The surface that this binder covers combines helix, loop and strand on an ABM domain-containing protein from Alphaproteobacteria. The binder is a nanobody (VHH). All the effects described come from computationally predicted structures assessed at the binding interface, and none is measured.

Target sequence, possibly one domain of the protein: MAIMMISDVAGQSVEGYERVLETVQPHYADAQGFLMHSAHATEGGWRIVEVWESREDAGRFFAQHVAPNLPKGIQPKARFESLHTLVRR

Starting nanobody: EVQLVESGGGLVQAGGSLRLSCAASGFISSILAMTWYRQAPGKEREWVAAISSSGRTWYADSVKGRFTISRDNSKNTVYLQMNSLKPEDTAVYYCNVLNFGPDGYWTNYWGQGTQVTVSS

Backbone model:
Amino acid sequence: MAIMMISDVAGQSVEGYERVLETVQPHYADAQGFLMHSAHATEGGWRIVEVWESREDAGRFFAQHVAPNLPKGIQPKARFESLHTLVRR
Amino acid sequence: EVQLVESGGGLVQAGGSLRLSCAASGFISSILAMTWYRQAPGKEREWVAAISSSGRTWYADSVKGRFTISRDNSKNTVYLQMNSLKPEDTAVYYCNVLNFGPDGYWTNYWGQGTQVTVSS
């Protein structure tokens, strides 16, 4: 059953987000369990919304590719929701 | 509100072994993953190994077969056994935990690092 990750990245800027994305984006195509990445600016920073097949898959990708490239002082806060339904193209 | 203290670094000859420890303290309710990273002078921080709450492990290709990650849930401690060390393993090693906090969010925390130096 797929899960949705909602991550709030306080203090992240558009430049900071884009720098991380530039480094990690090539890895999404081969990431086990990856289904979708989206992001938008918020008042206090940046919000990431992703869909994965499991929390472990999302956590592994974060550890392997995202965490080492985060700007210093940036600490994402995430929660996971189980998806009842996922419809894709 | 979570503190991580790495230990076990030091100077060792190529081919030798070291065991790193990372003890987590503070408010800890559930740890999704514990991860080791390293950063050599003038280089980007790179991922080394991870262990999930279920005990699954993953390793970077550069350390696979030489390093072993493990955890002691009763102590909230993760270990990295490093065998067959090479000069290119020289770096500051950092641990990171992804912890479920009282606010209902998963947040990652970093340690301050421990130096590993491998001489030829």

Residues are numbered sequentially along each chain, without an antibody numbering scheme. The target's helical surface presents charged R55, E56 and R60 alongside G59, F62, A63, Q64, A67 and P68. Its loop residues Q75 and P76 lead into a strand running from K77 to F80. At the start, the nanobody meets the helical surface mainly with its framework and CDR2, and lays CDR3 along the strand.

Every mutation is in the binder. Each variant is built on the best design so far, the incumbent, and compared with it.

Put simply, S54→Q + T107→E + Y109→H is predicted to make this binder stick less tightly. In CDR3, position 107 trades packing on the target's Q75 for packing and a salt bridge with its K77. Position 54 in CDR2 and position 109 lose their faint contacts with the target's E56 and Q75, and framework R45 leaves the target's P68. A new charge pair is no guarantee of a net gain, and the starting design remains the incumbent.

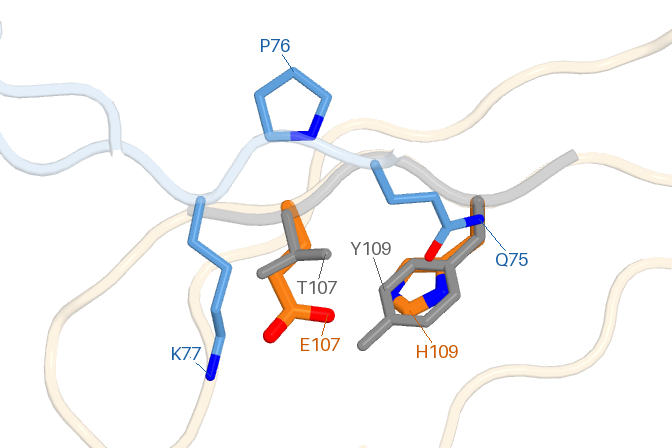
T107→E and Y109→H near the target's Q75, P76 and K77, with old side chains gray, new ones orange and target residues blue. These views use one predicted model apiece and draw its polar contacts as dashes; the text counts only contacts that most of the models share.

The sequence containing L32→F + G104→A + N108→S is expected to bind more loosely, and is set aside. In CDR1, F32 settles on the target's G59, where leucine only grazed R55 and F80. In CDR3, A104 gains contact with the target's K77 and a backbone hydrogen bond to A78, but the short S108 gives up the target's F62 and the backbone hydrogen bond with Q75. The whole binding pose moves, and the binder's D103 loses its salt bridge to the target's K77, so no single mutation can be blamed.

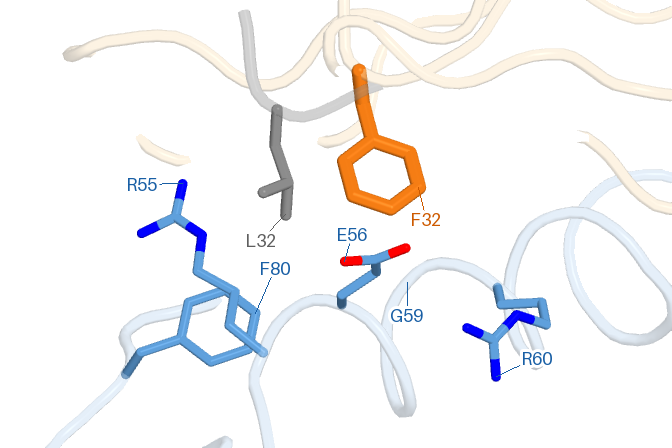
L32→F with the target's R55, E56, G59, R60 and F80.

Next comes G104→Q, whose predicted binding is on par with the incumbent's. Glycine and glutamine alike only brush the target's R79. This CDR3 position seems to have room for a longer side chain without making use of it, and glycine stays.

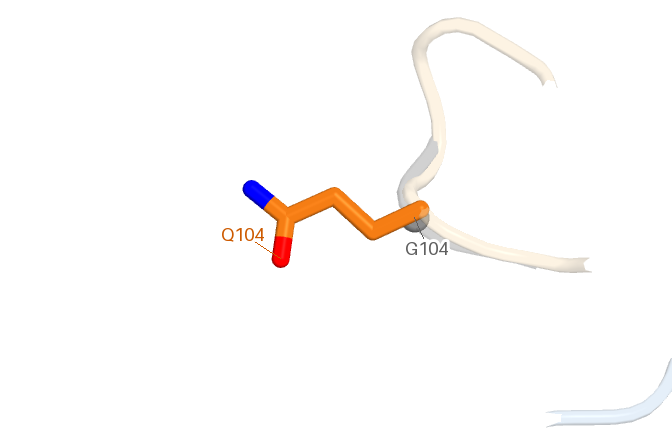
G104→Q, with no target residue close enough to be drawn.

In short, W58→Y + N108→M is predicted to make the binder stick more tightly. In CDR2, tyrosine keeps tryptophan's packing on the target's R60 and adds a hydrogen bond to it. Methionine keeps the backbone hydrogen bond with the target's Q75 and extends its packing from F62 to A67 and L70, a nonpolar patch that suits a flexible, greasy side chain. Either mutation could be responsible, and both enter the new incumbent.

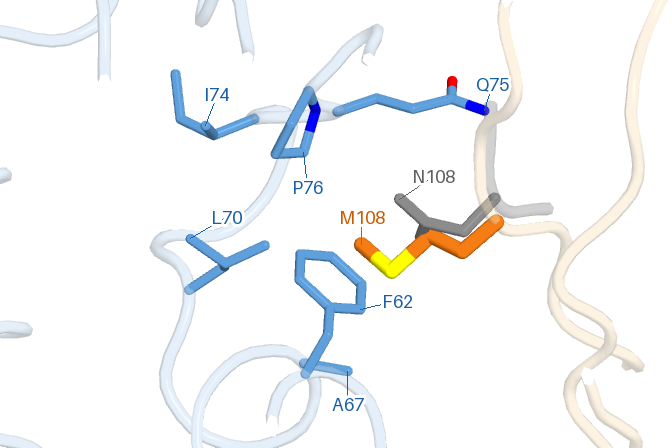
N108→M among the target's F62, A67, L70, I74, Q75 and P76.

The sequence with L32→S + S52→G + Y58→F binds far more loosely in the model, and is dropped. The incumbent's L32 now lies against the target's R55, G59 and F80, and serine loses all of that. Glycine at 52 in CDR2 removes a hydrogen bond and packing with the target's E56, while F58 still rests on R60 but has no hydroxyl to bond with it. Trimming several contacts along the same helix probably adds up to the large loss.

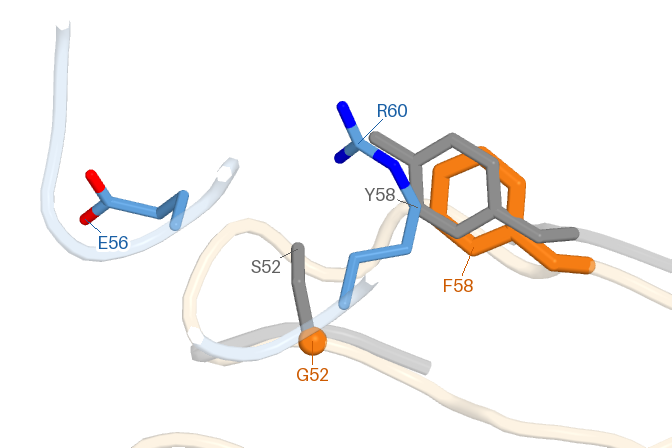
Y58→F and S52→G beside the target's E56 and R60.

For L32→R + R56→S, predicted binding is far weaker than the incumbent's, and neither is kept. Arginine at 32 finds no stable contact, plausibly because it brings a positive charge near the target's R55 where leucine offered nonpolar packing. Serine at 56 gives up CDR2's salt bridge to the target's E56, and the binder's S52 and S54 lose their hydrogen bonds to that glutamate too.

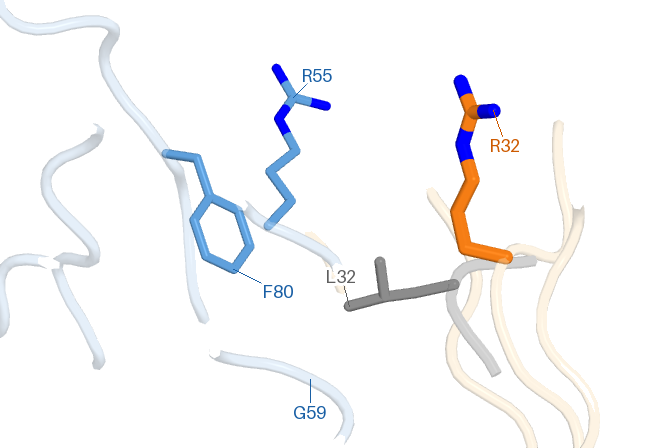
L32→R near the target's R55, G59 and F80.

Put simply, T35→Y + Y58→W + D103→N is expected to make the binder stick far less tightly. In CDR1, the larger Y35 presses on the target's A63, which threonine scarcely reached. Tryptophan at 58 covers the target's E56 and R60 but loses the hydrogen bond, and neutral N103 loses the salt bridge to K77. The binder's S52 and S54 also lose contacts with E56. Added bulk apparently fails to compensate for the lost polar pairings, and the incumbent stands.

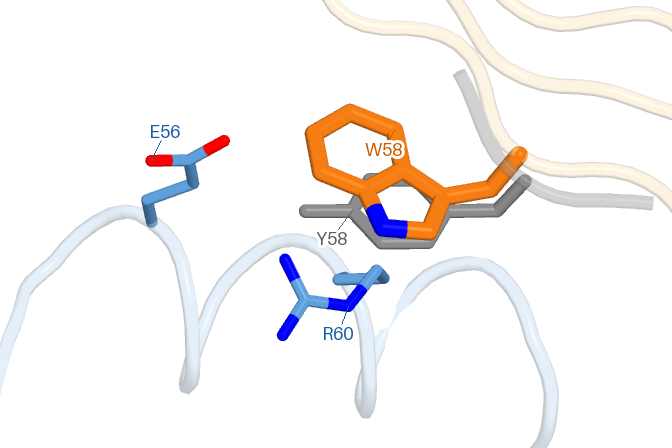
Y58→W beside the target's E56 and R60.

The sequence containing R56→I + Y58→H + Y109→R is predicted to bind far more loosely, and is discarded. Isoleucine cannot replace arginine's salt bridge to the target's E56, histidine touches R60 without the hydrogen bond, and R109 loses a marginal contact with Q75. Again the binder's S52 and S54 lose contacts with E56, which suggests that a weakened CDR2 hold on this glutamate is part of the cost.

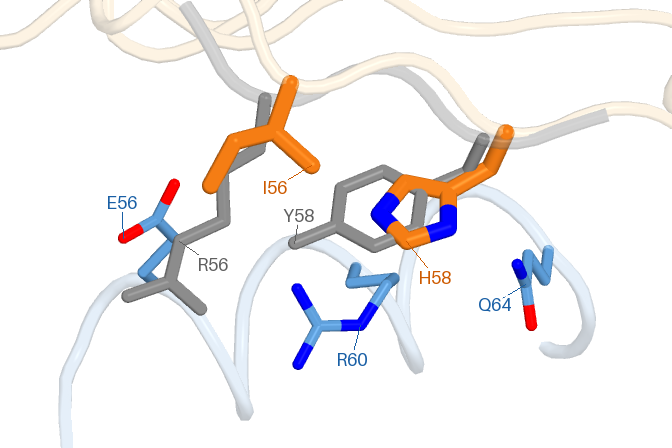
Y58→H and R56→I near the target's E56, R60 and Q64.

With I31→D + A33→L + Y105→L, computed binding is stronger than the incumbent's. In CDR1, aspartate turns an idle position into a salt bridge with the target's R55, and L33 edges toward G59, R60 and A63, which alanine did not reach. In CDR3, L105 keeps the target's K77 but surrenders tyrosine's contacts with A78 and R79. Meanwhile the binder's F100, W106 and T107 gain packing on the target's R55, G59 and K77, respectively. The benefit may lie in this resettling as much as in the new charge pair. All three mutations are carried forward.

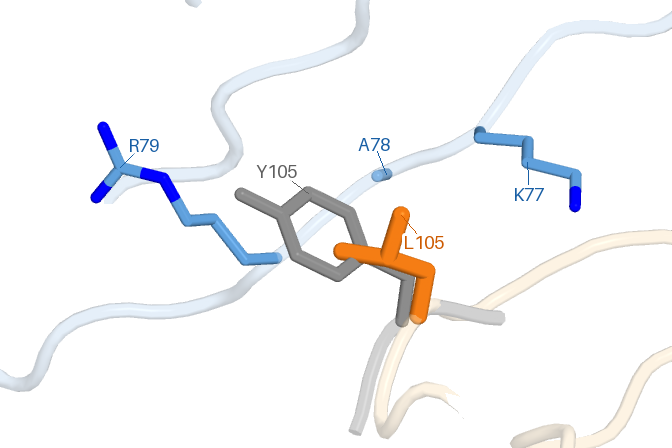
Y105→L along the target's K77, A78 and R79.

In plain terms, D31→I + M108→N is predicted to leave the binder sticking about as before. Both restore starting residues. The salt bridge to the target's R55 disappears, while N108 matches methionine's contacts in this incumbent, packing on F62 and bonding through the backbone with Q75. The binder's L32, Y37 and W47 gain contacts as L98 and F100 lose some. D31 and M108 stay, but neither appears indispensable.

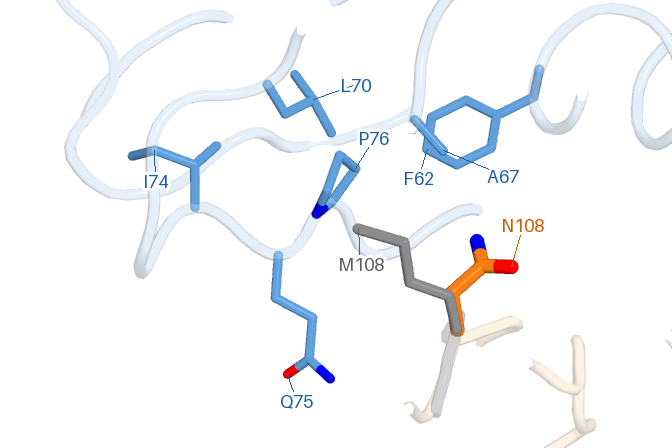
M108→N among the target's F62, A67, L70, I74, Q75 and P76.

The sequence carrying T35→I + Y58→F + L98→F binds far more loosely in the prediction, and is not kept. I35 makes firmer contact with the target's A63, and F98 in CDR3 moves from G59 and F62 to F62 and A63. F58 loses the tyrosine's hydrogen bond, which in this incumbent goes to the target's E56. Two enlarged side chains converging on A63 may crowd the helix, and the binder's F100 does come away from the target's F80.

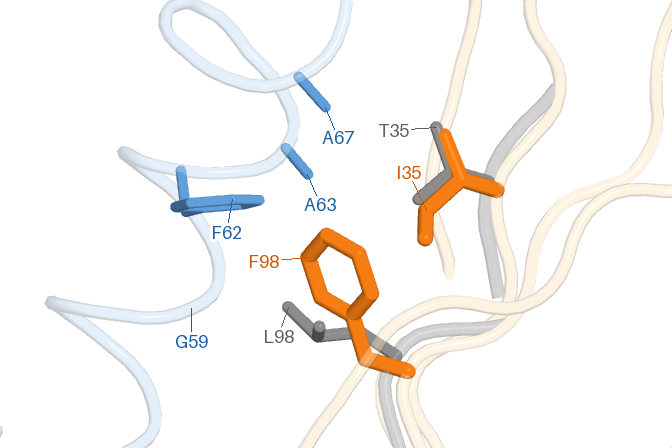
L98→F and T35→I facing the target's G59, F62, A63 and A67.

For T107→Y alone, predicted binding is weaker than the incumbent's. Threonine here hydrogen-bonds to the target's Q75 and the backbone of P76, and lies against K77. Tyrosine only skims Q75, and the binder's D103 and L105 lose hold of K77 as well. This single mutation implies that a small polar side chain fits the loop-to-strand junction better than a large ring. Threonine stays.

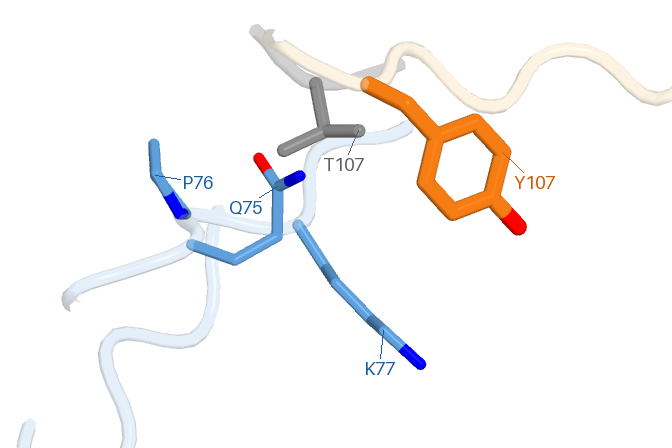
T107→Y near the target's Q75, P76 and K77.

Put simply, Y58→W + L105→Y + M108→A is predicted to make the binder stick far less tightly. W58 keeps the target's R60 but loses the hydrogen bond to E56, and Y105 regains A78 and R79. Alanine at 108 loses both the packing on the target's F62 and the backbone bond with Q75, and the binder's neighbouring T107 loses its hydrogen bonds and packing. Release of this part of CDR3 is a likely contributor, and the incumbent is unchanged.

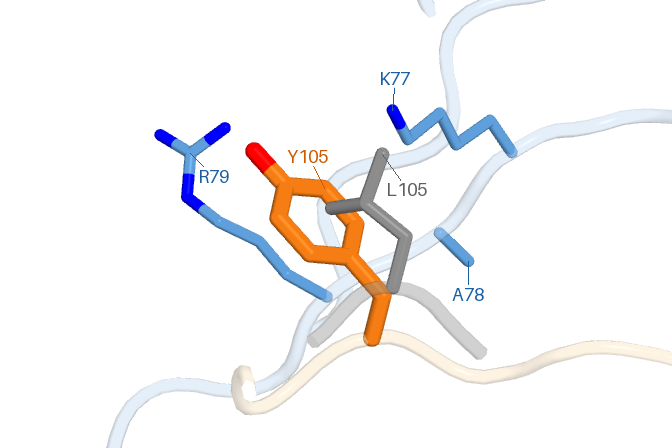
L105→Y along the target's K77, A78 and R79.

The sequence containing Y58→F + F100→L is expected to bind with about unchanged tightness, and is not adopted. F58 keeps the target's R60 without bonding to E56, L100 loses phenylalanine's packing on R55 and F80, and the binder's D103 loses its salt bridge. The binder's Y37 and L105 gain some packing, but the contacts do not really explain the tie. Missing the hydroxyl at 58 is therefore unlikely to account by itself for the earlier large losses.

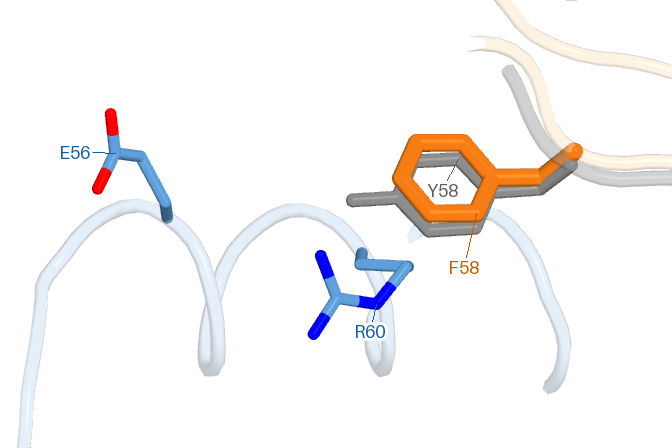
Y58→F beside the target's E56 and R60.

With D31→T + S54→A + L105→F, modelled binding is far weaker than the incumbent's, and none is retained. T31 loses the salt bridge to the target's R55, A54 loses a slight touch on E56, and F105 shifts from K77 to R79. The binder's D103 and T107 also lose their bonds to the target's K77 and Q75. Since D31 could be replaced earlier without a net cost, the disturbance in CDR3 may matter more.

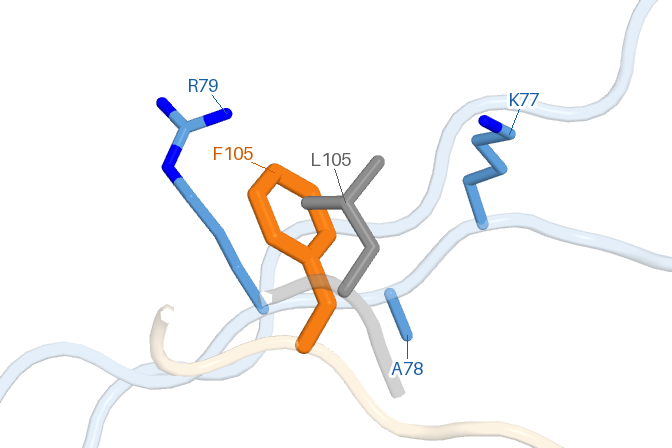
L105→F along the target's K77, A78 and R79.

In short, N99→G is predicted to make the binder stick more tightly. Neither residue at this CDR3 position makes a lasting contact with the target, and the only change elsewhere is that the binder's L98 leaves the target's F62. The contacts do not explain the gain, although glycine may let the loop adopt a less strained shape. This variant becomes the incumbent.

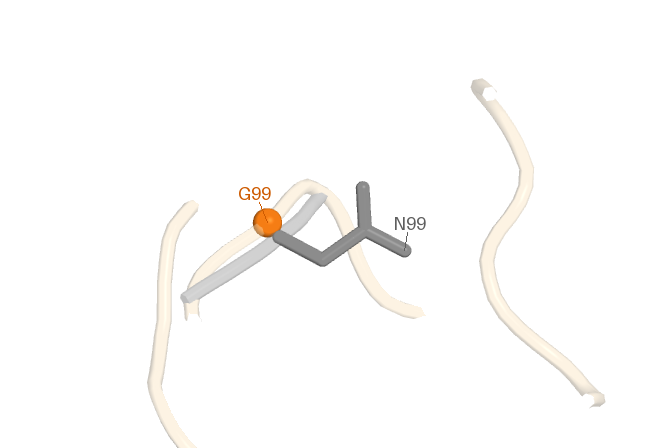
N99→G, with no target residue near enough to be drawn.

The sequence containing D31→G + L98→F is predicted to bind more loosely, and is set aside. Glycine removes the salt bridge to the target's R55. Phenylalanine leaves the target's G59 for F62, A63 and A67, while the binder's L33, S52 and W106 lose contacts with G59, E56 and R55, respectively. The ring may gain its packing at the expense of that end of the helix, though its effect is not isolated.

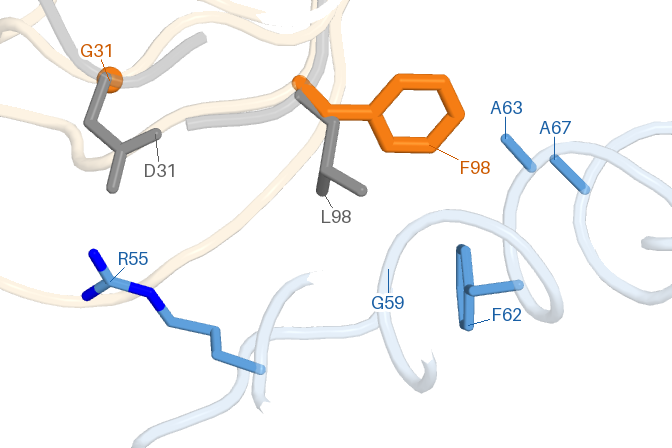
L98→F and D31→G with the target's R55, G59, F62, A63 and A67.

The best design overall carries I31→D + A33→L + W58→Y + N99→G + Y105→L + N108→M. It is predicted to bind far better than the starting nanobody, and its interface is modelled with confidence.

Final nanobody: EVQLVESGGGLVQAGGSLRLSCAASGFISSDLLMTWYRQAPGKEREWVAAISSSGRTYYADSVKGRFTISRDNSKNTVYLQMNSLKPEDTAVYYCNVLGFGPDGLWTMYWGQGTQVTVSS

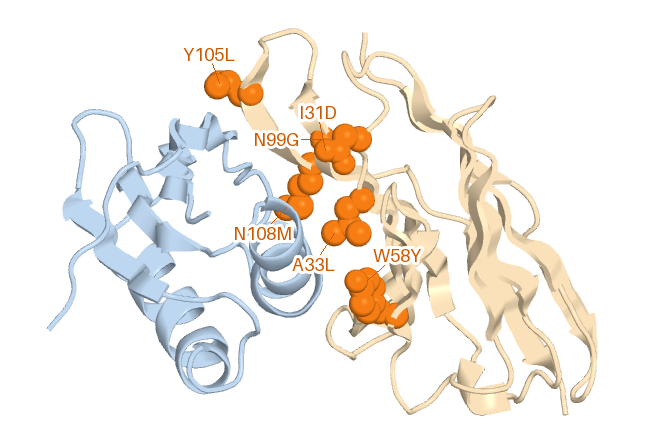
The whole final complex, with the target pale blue, the binder pale orange and side chains that differ from the start as orange spheres.

On the target's helical surface, the predictions favor polar partners for the charges and moderate nonpolar packing between them. The binder's S52 and Y58 hydrogen-bond to the target's E56, with the ring of 58 resting on R60, and D31 pairs with R55. L33 and L98 cover the target's G59, framework Y37 and W47 hold the stretch from A63 to P68, and methionine at 108 covers F62 and A67, with asparagine a plausible alternative.

Along the target's loop and strand, they favor a closely seated CDR3. W106 bonds backbone to backbone with the target's A78 and joins F100 on R55 and F80. The small, polar T107 bonds to Q75 and P76, while acidic D103 and aliphatic L105 meet K77. Glycine is preferred at 99, away from direct contact.

The clearest thing to avoid is a large ring at 107. Less certainly, because they appear only in combinations, the predictions disfavor added bulk at 35 or 98, serine or alanine at 108, replacing L32 or R56, and removing several contacts with the target's E56 at once.